# Nanobody mutants against an RNA polymerase alpha C-terminal domain protein

The target was the RNA polymerase alpha subunit C-terminal domain-containing protein of Sphaerochaeta associata.

Target sequence: MKNSKMEQTCERGHTYEKSTDCPVCPICERMKTEGPFRAILSSPASNALESAGINNLQELANHTESEILKLHGMGPASIPKLRIALSNAGLRFRNS

Starting nanobody (the binder, numbered sequentially): QVKLEESGGGSVQAGGSLRLSCAASGHISSIRVMGWFRQVPGKEREGVARILAVFGLAWYADSVRDRFTISQDNAKNTVYLQMNSLKLEDTAIYYCTLSNILIPPGDESYHVWGQGTQVTVSS

Predicted structure:
């Protein structure tokens, strides 16, 4: 197998592309320094949630979609992604 | 391109415990959802538990809440289902499932299904 452009799997099982041997998995490094919303949202949208003190899905579920859309940096394209993440956890945005 | 290797099933008396394991290999995304469905022959599959890898947050069906615990070892792309206080009603084939993307939950939404592991609970 050629290692320069093939998929690699790190010790933690994350799969990523690299051009050469890489001792550091970029997914693991991002997880160490970033919150979970950055895995599914843009930086402005992730910053909006973090600035509002919303750092997990349980906290997000305490808000309505309208409240989240009003946050500075939050665009409507983020809402379907958040809705799907909540539903996978058995949660949903607050009604009204 | 994703493979699931299941283990840990078997027979146990009611009130006993079992631990299922499911290891994923191949192309595995950080936003994957992994978990278990179960099926009694002749009935529809039902969701048992799932975990959102990046959030570390679990969901449980009402019938197993407080008795089953799902956990993950992200270094091995493995999830575990600890099944305590097992009941006769828990007898089923348990299927490990994986989706590499966030999708609405449900049987037909998952990309990959394991071969199934028999769990039999006797009185």
């Amino acid at each position: 197998m050629k290692n320069s452009k093939m998929e690699q799997t790190c010790e933690r099982g994350h799969t990523y592309e690299k051009s050469t041997d890489c001792p550091v998995c970029p997914i693991c490094e991002r997880m160490k320094t970033e919150g979970p919303f950055r895995a599914i949202l843009s930086s402005p949208a992730s910053n909006a949630l973090e600035s509002a003190g919303i750092n997990n899905l349980q906290e997000l579920a305490n808000h309505t979609e309208s409240e989240i859309l009003k946050l500075h940096g939050m665009g409507p394209a983020s809402i379907p992604k958040l809705r799907i993440a909540l539903s996978n956890a058995g949660l949903r945005f607050r009604n009204s | 391109q994703v493979k699931l290797e299941e283990s840990g099933g078997g027979s146990v008396q009611a009130g006993g415990s079992l631990r299922l394991s499911c290891a994923a290999s191949g192309h595995i995304s950080s936003i994957r959802v992994m978990g278990w469905f179960r099926q009694v022959p002749g009935k529809e599959r039902e969701g048992v538990a799932r975990i959102l890898a990046v959030f570390g947050l679990a969901w449980y069906a009402d019938s197993v809440r407080d008795r089953f615990t799902i956990s993950q070892d992200n270094a091995k792309n493995t999830v575990y289902l600890q099944m305590n206080s097992l009941k006769l009603e828990d007898t089923a084939i348990y299927y490990c499932t994986l989706s590499n993307i966030l999708i609405p939950p449900g049987d037909e939404s998952y990309h990959v299904w394991g071969q199934g592991t028999q769990v039999t609970v006797s009185s």

All structures and binding changes here were predicted by a computational model, and none was measured.

## CDR2 and its neighbouring loops

The first mutant carried R50Y in the binder's CDR2. The starting design, which served as the reference, could not be placed reliably on the target, so R50 had no known partners. The mutant scored below it. Its placement was also uncertain, leaving no contacts to explain the drop.

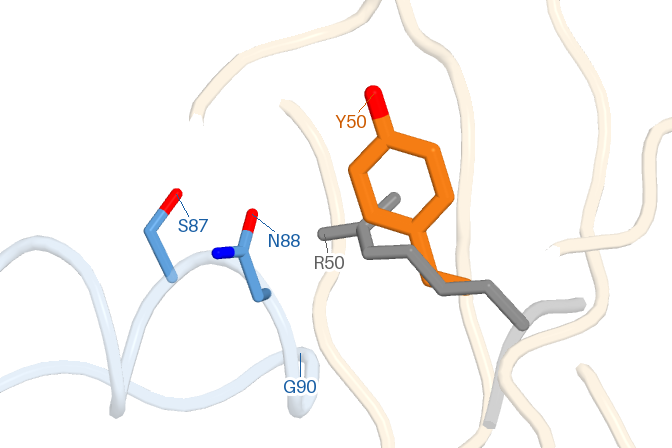
R50Y near target S87, N88 and G90, with the old side chain gray, the new one orange and target residues blue. Dashes in these pictures mark polar contacts in a single prediction; the text goes by what most predictions agree on, which may be fewer bonds.

V33H in CDR1 came with L57N and W59R in CDR2, all at binder positions without established contacts. This mutant also scored below the reference. It exchanged three hydrophobic side chains for polar ones and still lacked a dependable pose.

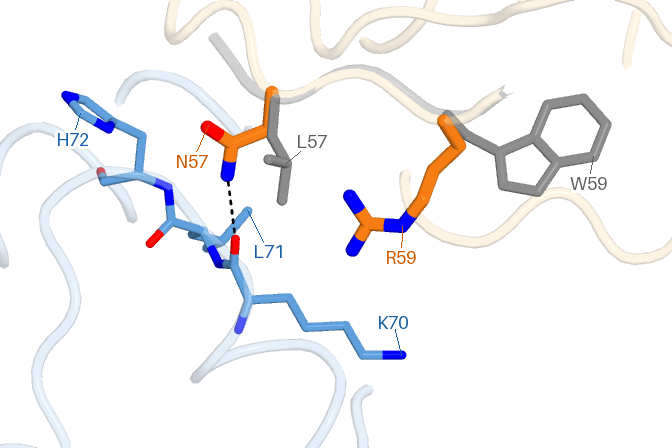
L57N and W59R with target K70, L71 and H72, the old binder overlaid on the new pose.

L57A and L102R replaced binder leucines in CDR2 and CDR3, neither with a known partner. The pair scored below the reference. Docking remained unresolved, so the loss could not be traced to either mutation.

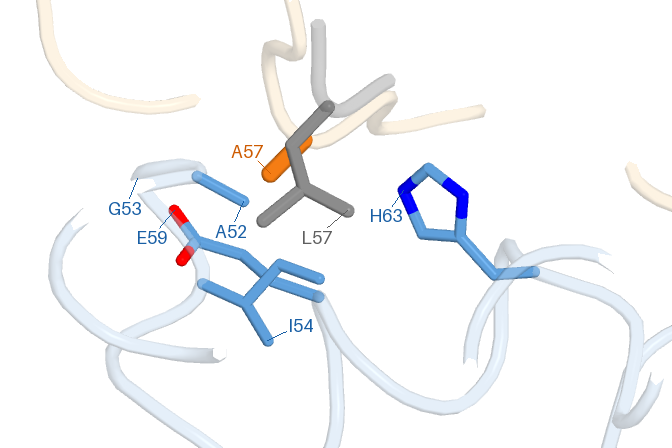
L57A near target A52, I54, E59 and H63, the old binder overlaid on the new pose.

F55T put a small polar residue in place of a CDR2 aromatic ring whose contacts were unknown. The result was a score below the reference. Losing hydrophobic surface may have mattered, but there was no trustworthy pose to show it.

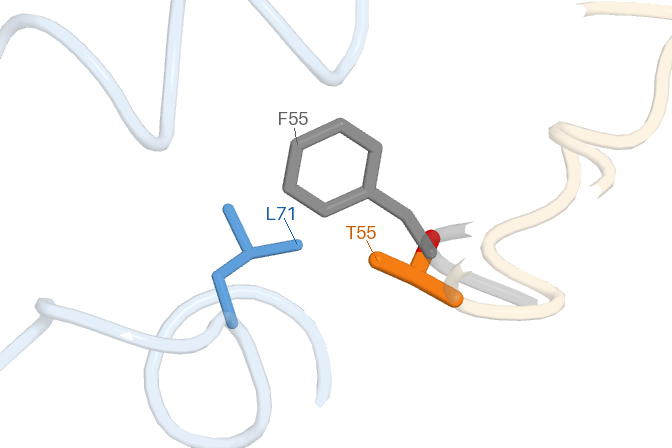
F55T beside target L71, the old binder overlaid on the new pose.

## CDR3, CDR1 and the CDR2 tip

I103V shortened a CDR3 side chain that had no assigned contacts. The mutant scored above the reference and replaced it. The binder now had a credible pose, with the backbone of V103 hydrogen-bonded to target N88. Isoleucine has the same backbone, so this bond did not explain why valine was preferred.

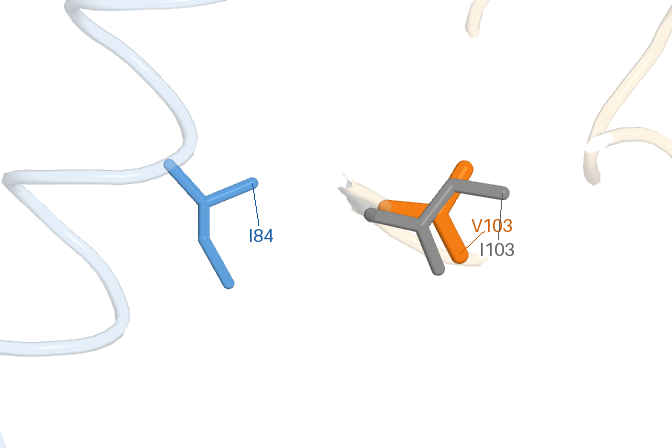
I103V beside target I84.

F55M and A58G changed CDR2. F55 had rested on a hydrophobic patch formed by target P36, F37, I40 and L57, while A58 only grazed target R12. Together they scored far below the reference. The pose became unreliable, perhaps because flexible methionine covered the patch less well than a flat ring, or because glycine loosened the loop.

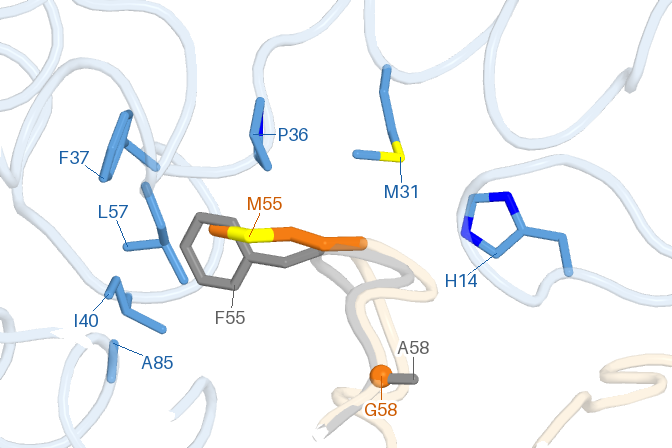
F55M and A58G overlaid on the earlier pose, with target residues including P36, F37, I40 and L57.

I31K, V33L and V54I were combined. In the reference, I31 lay against target A39, V33 brushed N88, and V54 touched P36 and A39. This mutant scored far above it and became the new reference. K31 reached both A39 and I40, presumably with its long hydrocarbon stem, L33 sat firmly against N88, and I54 kept P36. Binder L52 gained target A89 as binder L57 lost it, and binder I101 gained contact with I40 and a backbone hydrogen bond to N88. The binder seemed better seated, though no single mutation could be credited.

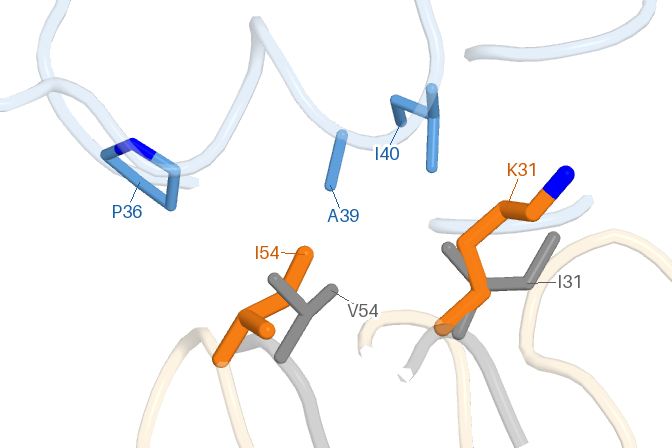
V54I and I31K with target P36, A39 and I40.

L33P and L57A altered the binder's L33, which had leaned on target N88, and its L57, which had met the target's own L57 and Q58. The score fell far below the reference. No reliable pose remained. Proline may have distorted the backbone, and alanine was probably too short to reach the target.

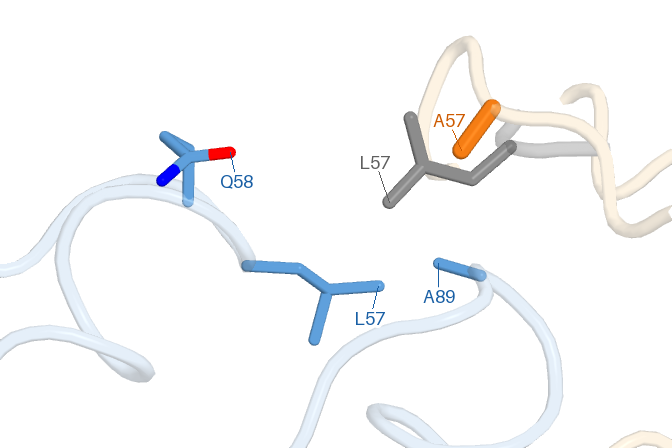
Binder L57A with target L57, Q58 and A89.

K31I and I54V restored two starting residues, alongside A58T. K31 had covered target A39 and I40, I54 had touched P36, and A58 had no lasting partner. The mutant scored far below the reference. It could no longer be docked with confidence, which fitted a role for K31 or I54, although the bulkier T58 could also have been responsible.

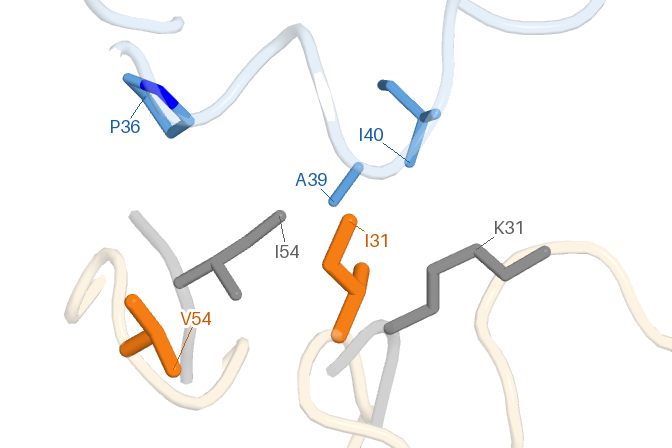
I54V and K31I overlaid on the earlier pose, with target P36, A39 and I40.

## CDR2 and the target helices

L52N changed a binder leucine that had nestled against target N88 and A89, at the end of a helix. On its own it scored far below the reference. The pose was no longer dependable. Asparagine is close to leucine in size but polar, so the site likely needed a hydrophobic side chain.

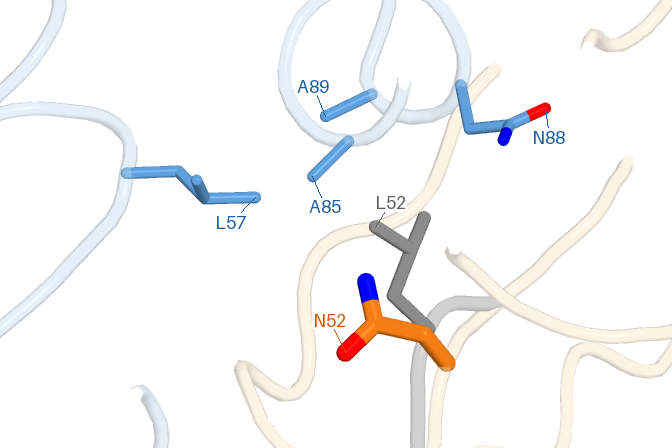
L52N overlaid on the earlier pose, with target L57, A85, N88 and A89.

R50T was paired with F55K. R50 had lain along target N88 and hydrogen-bonded to its backbone, and F55 had covered the hydrophobic patch. The pair scored far below the reference. Placement became uncertain, plausibly because threonine could not span the distance to N88 and lysine brought a charge to a nonpolar surface.

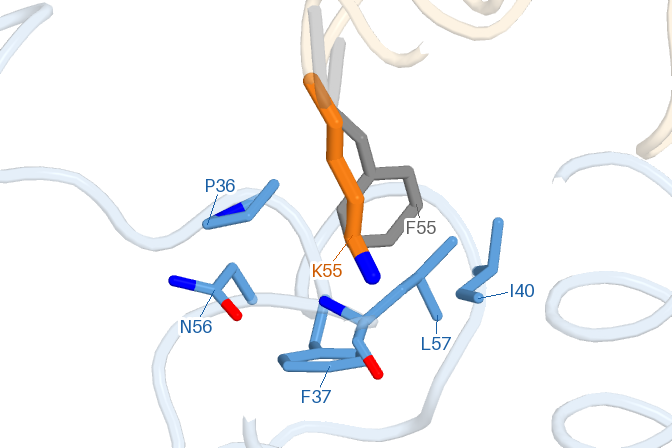
F55K overlaid on the earlier pose, with target P36, F37, I40, N56 and L57.

K31L, L52I and V103T came together. K31 had touched target A39 and I40, L52 had touched N88 and A89, and the V103 backbone had bonded to N88. This combination scored far below the reference. The binder shifted. I52 and T103 kept the earlier contacts, but L31 reached only A39, and binder I101 also lost I40. Poorer coverage of I40 was one possible cause.

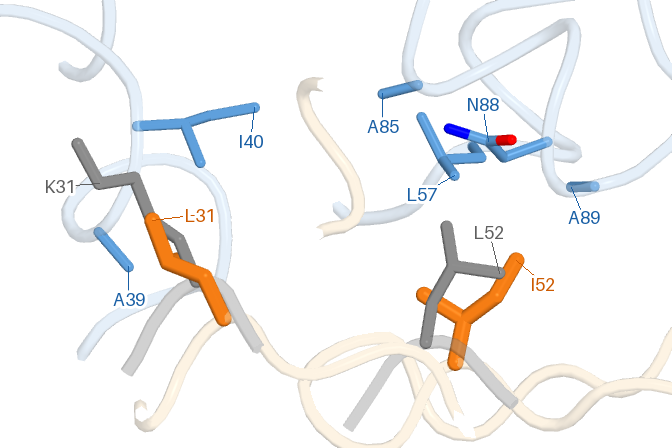
L52I and K31L with target residues including A39, I40, N88 and A89.

R50Q alone replaced the arginine that had bonded to the backbone of target N88. It scored far below the reference. The model found no convincing pose. Glutamine can donate hydrogen bonds but is shorter and uncharged, so arginine's reach and guanidinium group probably suited the exposed carbonyls at the helix end.

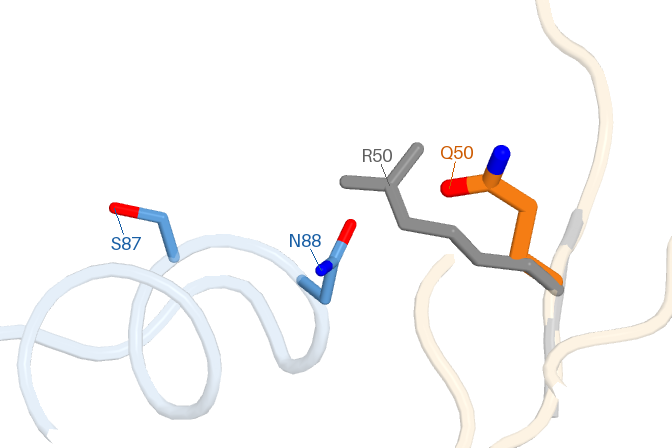
R50Q overlaid on the earlier pose, with target S87 and N88.

R50P, L52R and V103T changed three binder residues that all met target N88, with L52 also touching A89. A score far below the reference followed. The pose was unresolved. Proline could not supply arginine's hydrogen bond, and R52 put a large charged group where a nonpolar one seemed to be needed.

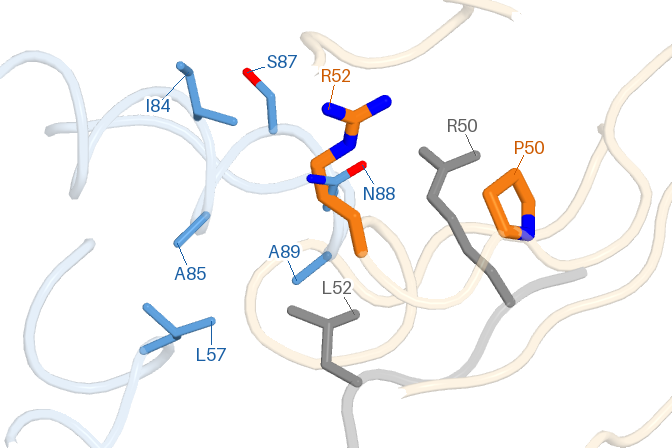
L52R and R50P overlaid on the earlier pose, with target residues including S87, N88 and A89.

I54P and F55D replaced neighbouring binder residues that shared target P36, with F55 extending to F37, I40 and L57. The mutant scored far below the reference. It had no secure placement. Burying aspartate against that patch would be costly, and proline may have bent the loop.

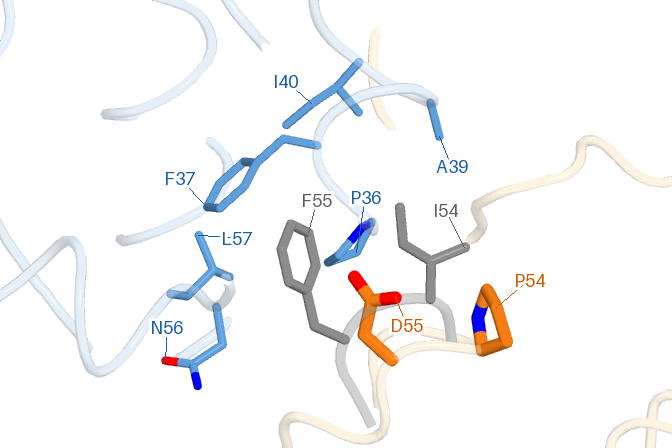
F55D and I54P overlaid on the earlier pose, with target residues including P36, F37, I40 and L57.

## CDR3 and CDR1 around target I40 and N88

S30R, I54L and I101Q spanned all three CDRs. S30 had skimmed target A39, I54 had touched P36, and I101 had rested on I40 while its backbone bonded to N88. They scored far below the reference. In a shifted pose, binder R30 grazed target E34, L54 kept P36, and Q101 held no stable contact. Binder L52 lost N88 and A89, and W59 slid from A89 to G90. New contacts from binder R50 to the S87 backbone and binder L57 to A89 apparently did not compensate. Losing the hydrophobic I101 was a plausible cause, though it was not tested alone.

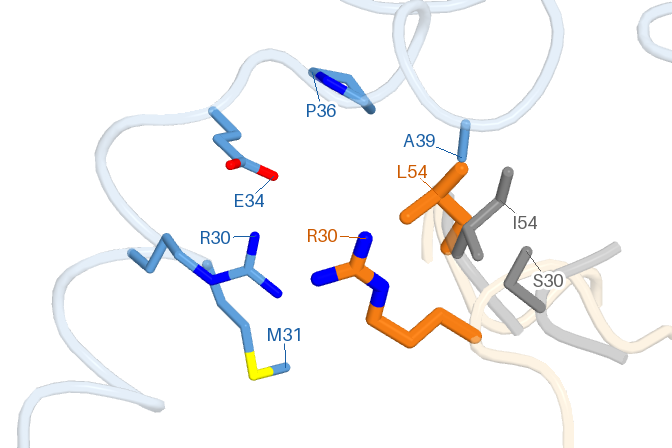
I54L and S30R with target residues including E34, P36 and A39.

L52I was joined by S99H and G106D. L52 had contacted target N88 and A89, whereas S99 and G106 had no consistent partners. The mutant scored above the reference and took its place. I52 preserved both contacts, H99 added a hydrogen bond to N88, and D106 stayed clear of the target. Binder I101 moved onto A85, and both it and K31 lost I40. The histidine bond may have driven the gain. Since L52I and reduced I40 contact had also appeared in the K31L mutant, neither seemed enough to explain that earlier drop.

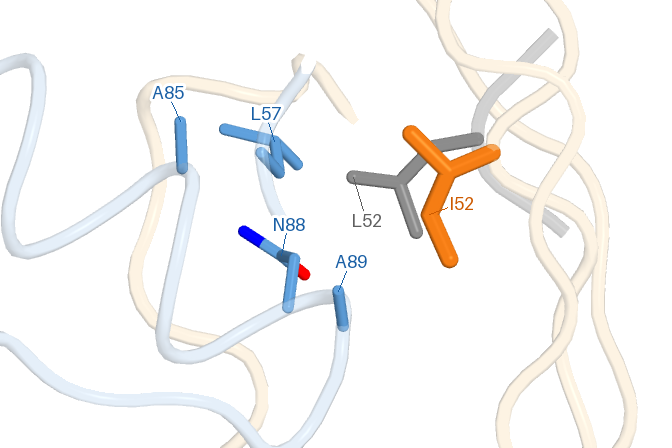
L52I with target L57, A85, N88 and A89.

L33V restored the starting valine, together with N100D. L33 had pressed against target N88, which N100 touched only lightly. The pair scored above the reference and was carried forward. Both new residues merely brushed N88. Elsewhere, K31 regained I40 as F55 lost it, R50 added a bond to the S87 backbone, and binder L57 reached A89. The smaller valine may have let its neighbours settle, and leucine at 33 was evidently dispensable.

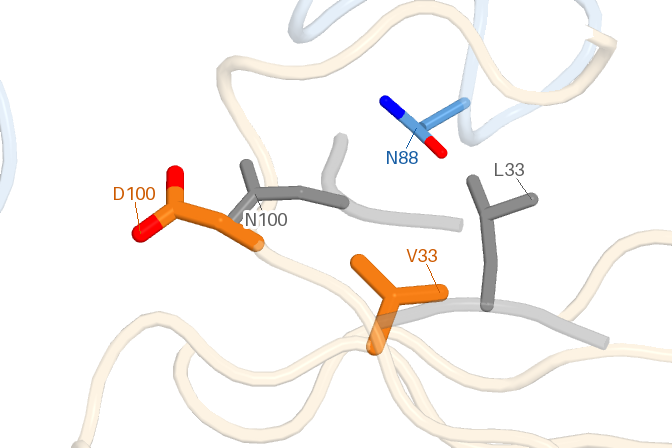
L33V and N100D beside target N88.

D100N, S109K and Y110G all lay in CDR3. D100 had grazed target N88, and the other two had no persistent contacts. The mutant scored about level with the reference, which was kept. N100 still grazed N88, while K109 and G110 stayed off the target, suggesting that these positions contributed little.

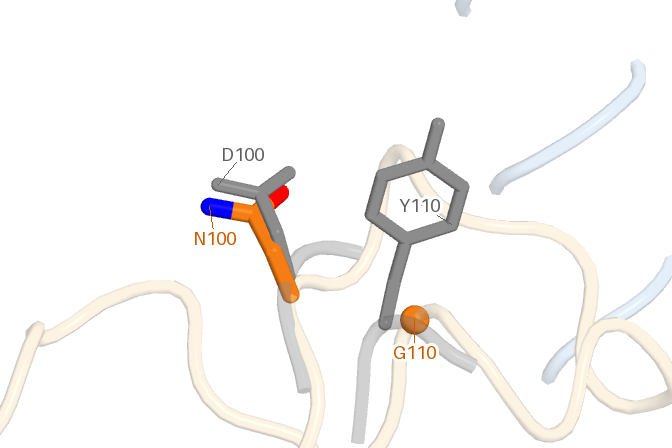
D100N and Y110G, with no target residue close enough to be drawn.

## The whole interface

The best design was the L33V and N100D mutant, which scored far above the start and had a confidently predicted interface. Relative to the start it carried I31K, L52I, V54I, S99H, N100D, I103V and G106D.

Final sequence: QVKLEESGGGSVQAGGSLRLSCAASGHISSKRVMGWFRQVPGKEREGVARIIAIFGLAWYADSVRDRFTISQDNAKNTVYLQMNSLKLEDTAIYYCTLHDILVPPDDESYHVWGQGTQVTVSS

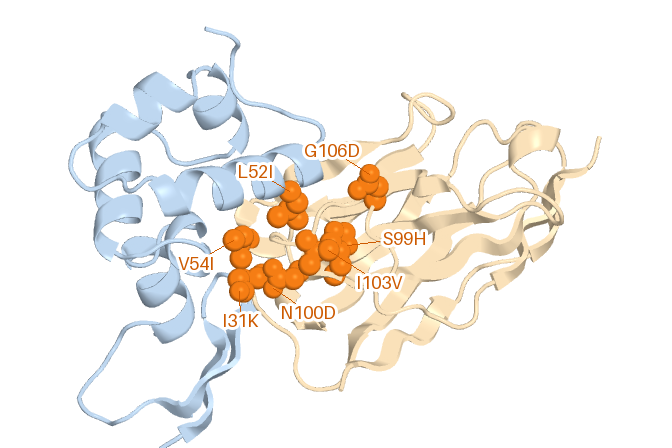
The final complex, with the target pale blue, the binder pale orange and side chains differing from the start as orange spheres.

The predictions favored a binder that surrounded target N88 with hydrogen bonds and nonpolar packing. Binder R50 bonded to the backbone of S87 and N88, H99 bonded to N88, and so did the backbones of I101 and V103. Position 52 needed a hydrophobic residue, leucine or isoleucine, against N88 and A89. CDR3 lined the same helix, with I101 on A85, L102 on K81, P104 on I84, and P105 on S87 and N88.

On the adjoining surface, the predictions favored an aromatic F55 against target P36, F37, N56 and L57, with I54 on P36 and a long K31 across A39 and I40. Binder L57 covered target L57, Q58 and A89, and W59 also met A89.

The clearest things to avoid, each shown by a single mutation, were replacing R50 with glutamine or tyrosine and putting a polar residue at 52 or 55. Prolines in CDR1 or CDR2, a shortened binder L57 and a polar residue at 101 also accompanied weaker predicted binding, but only in combination with other mutations.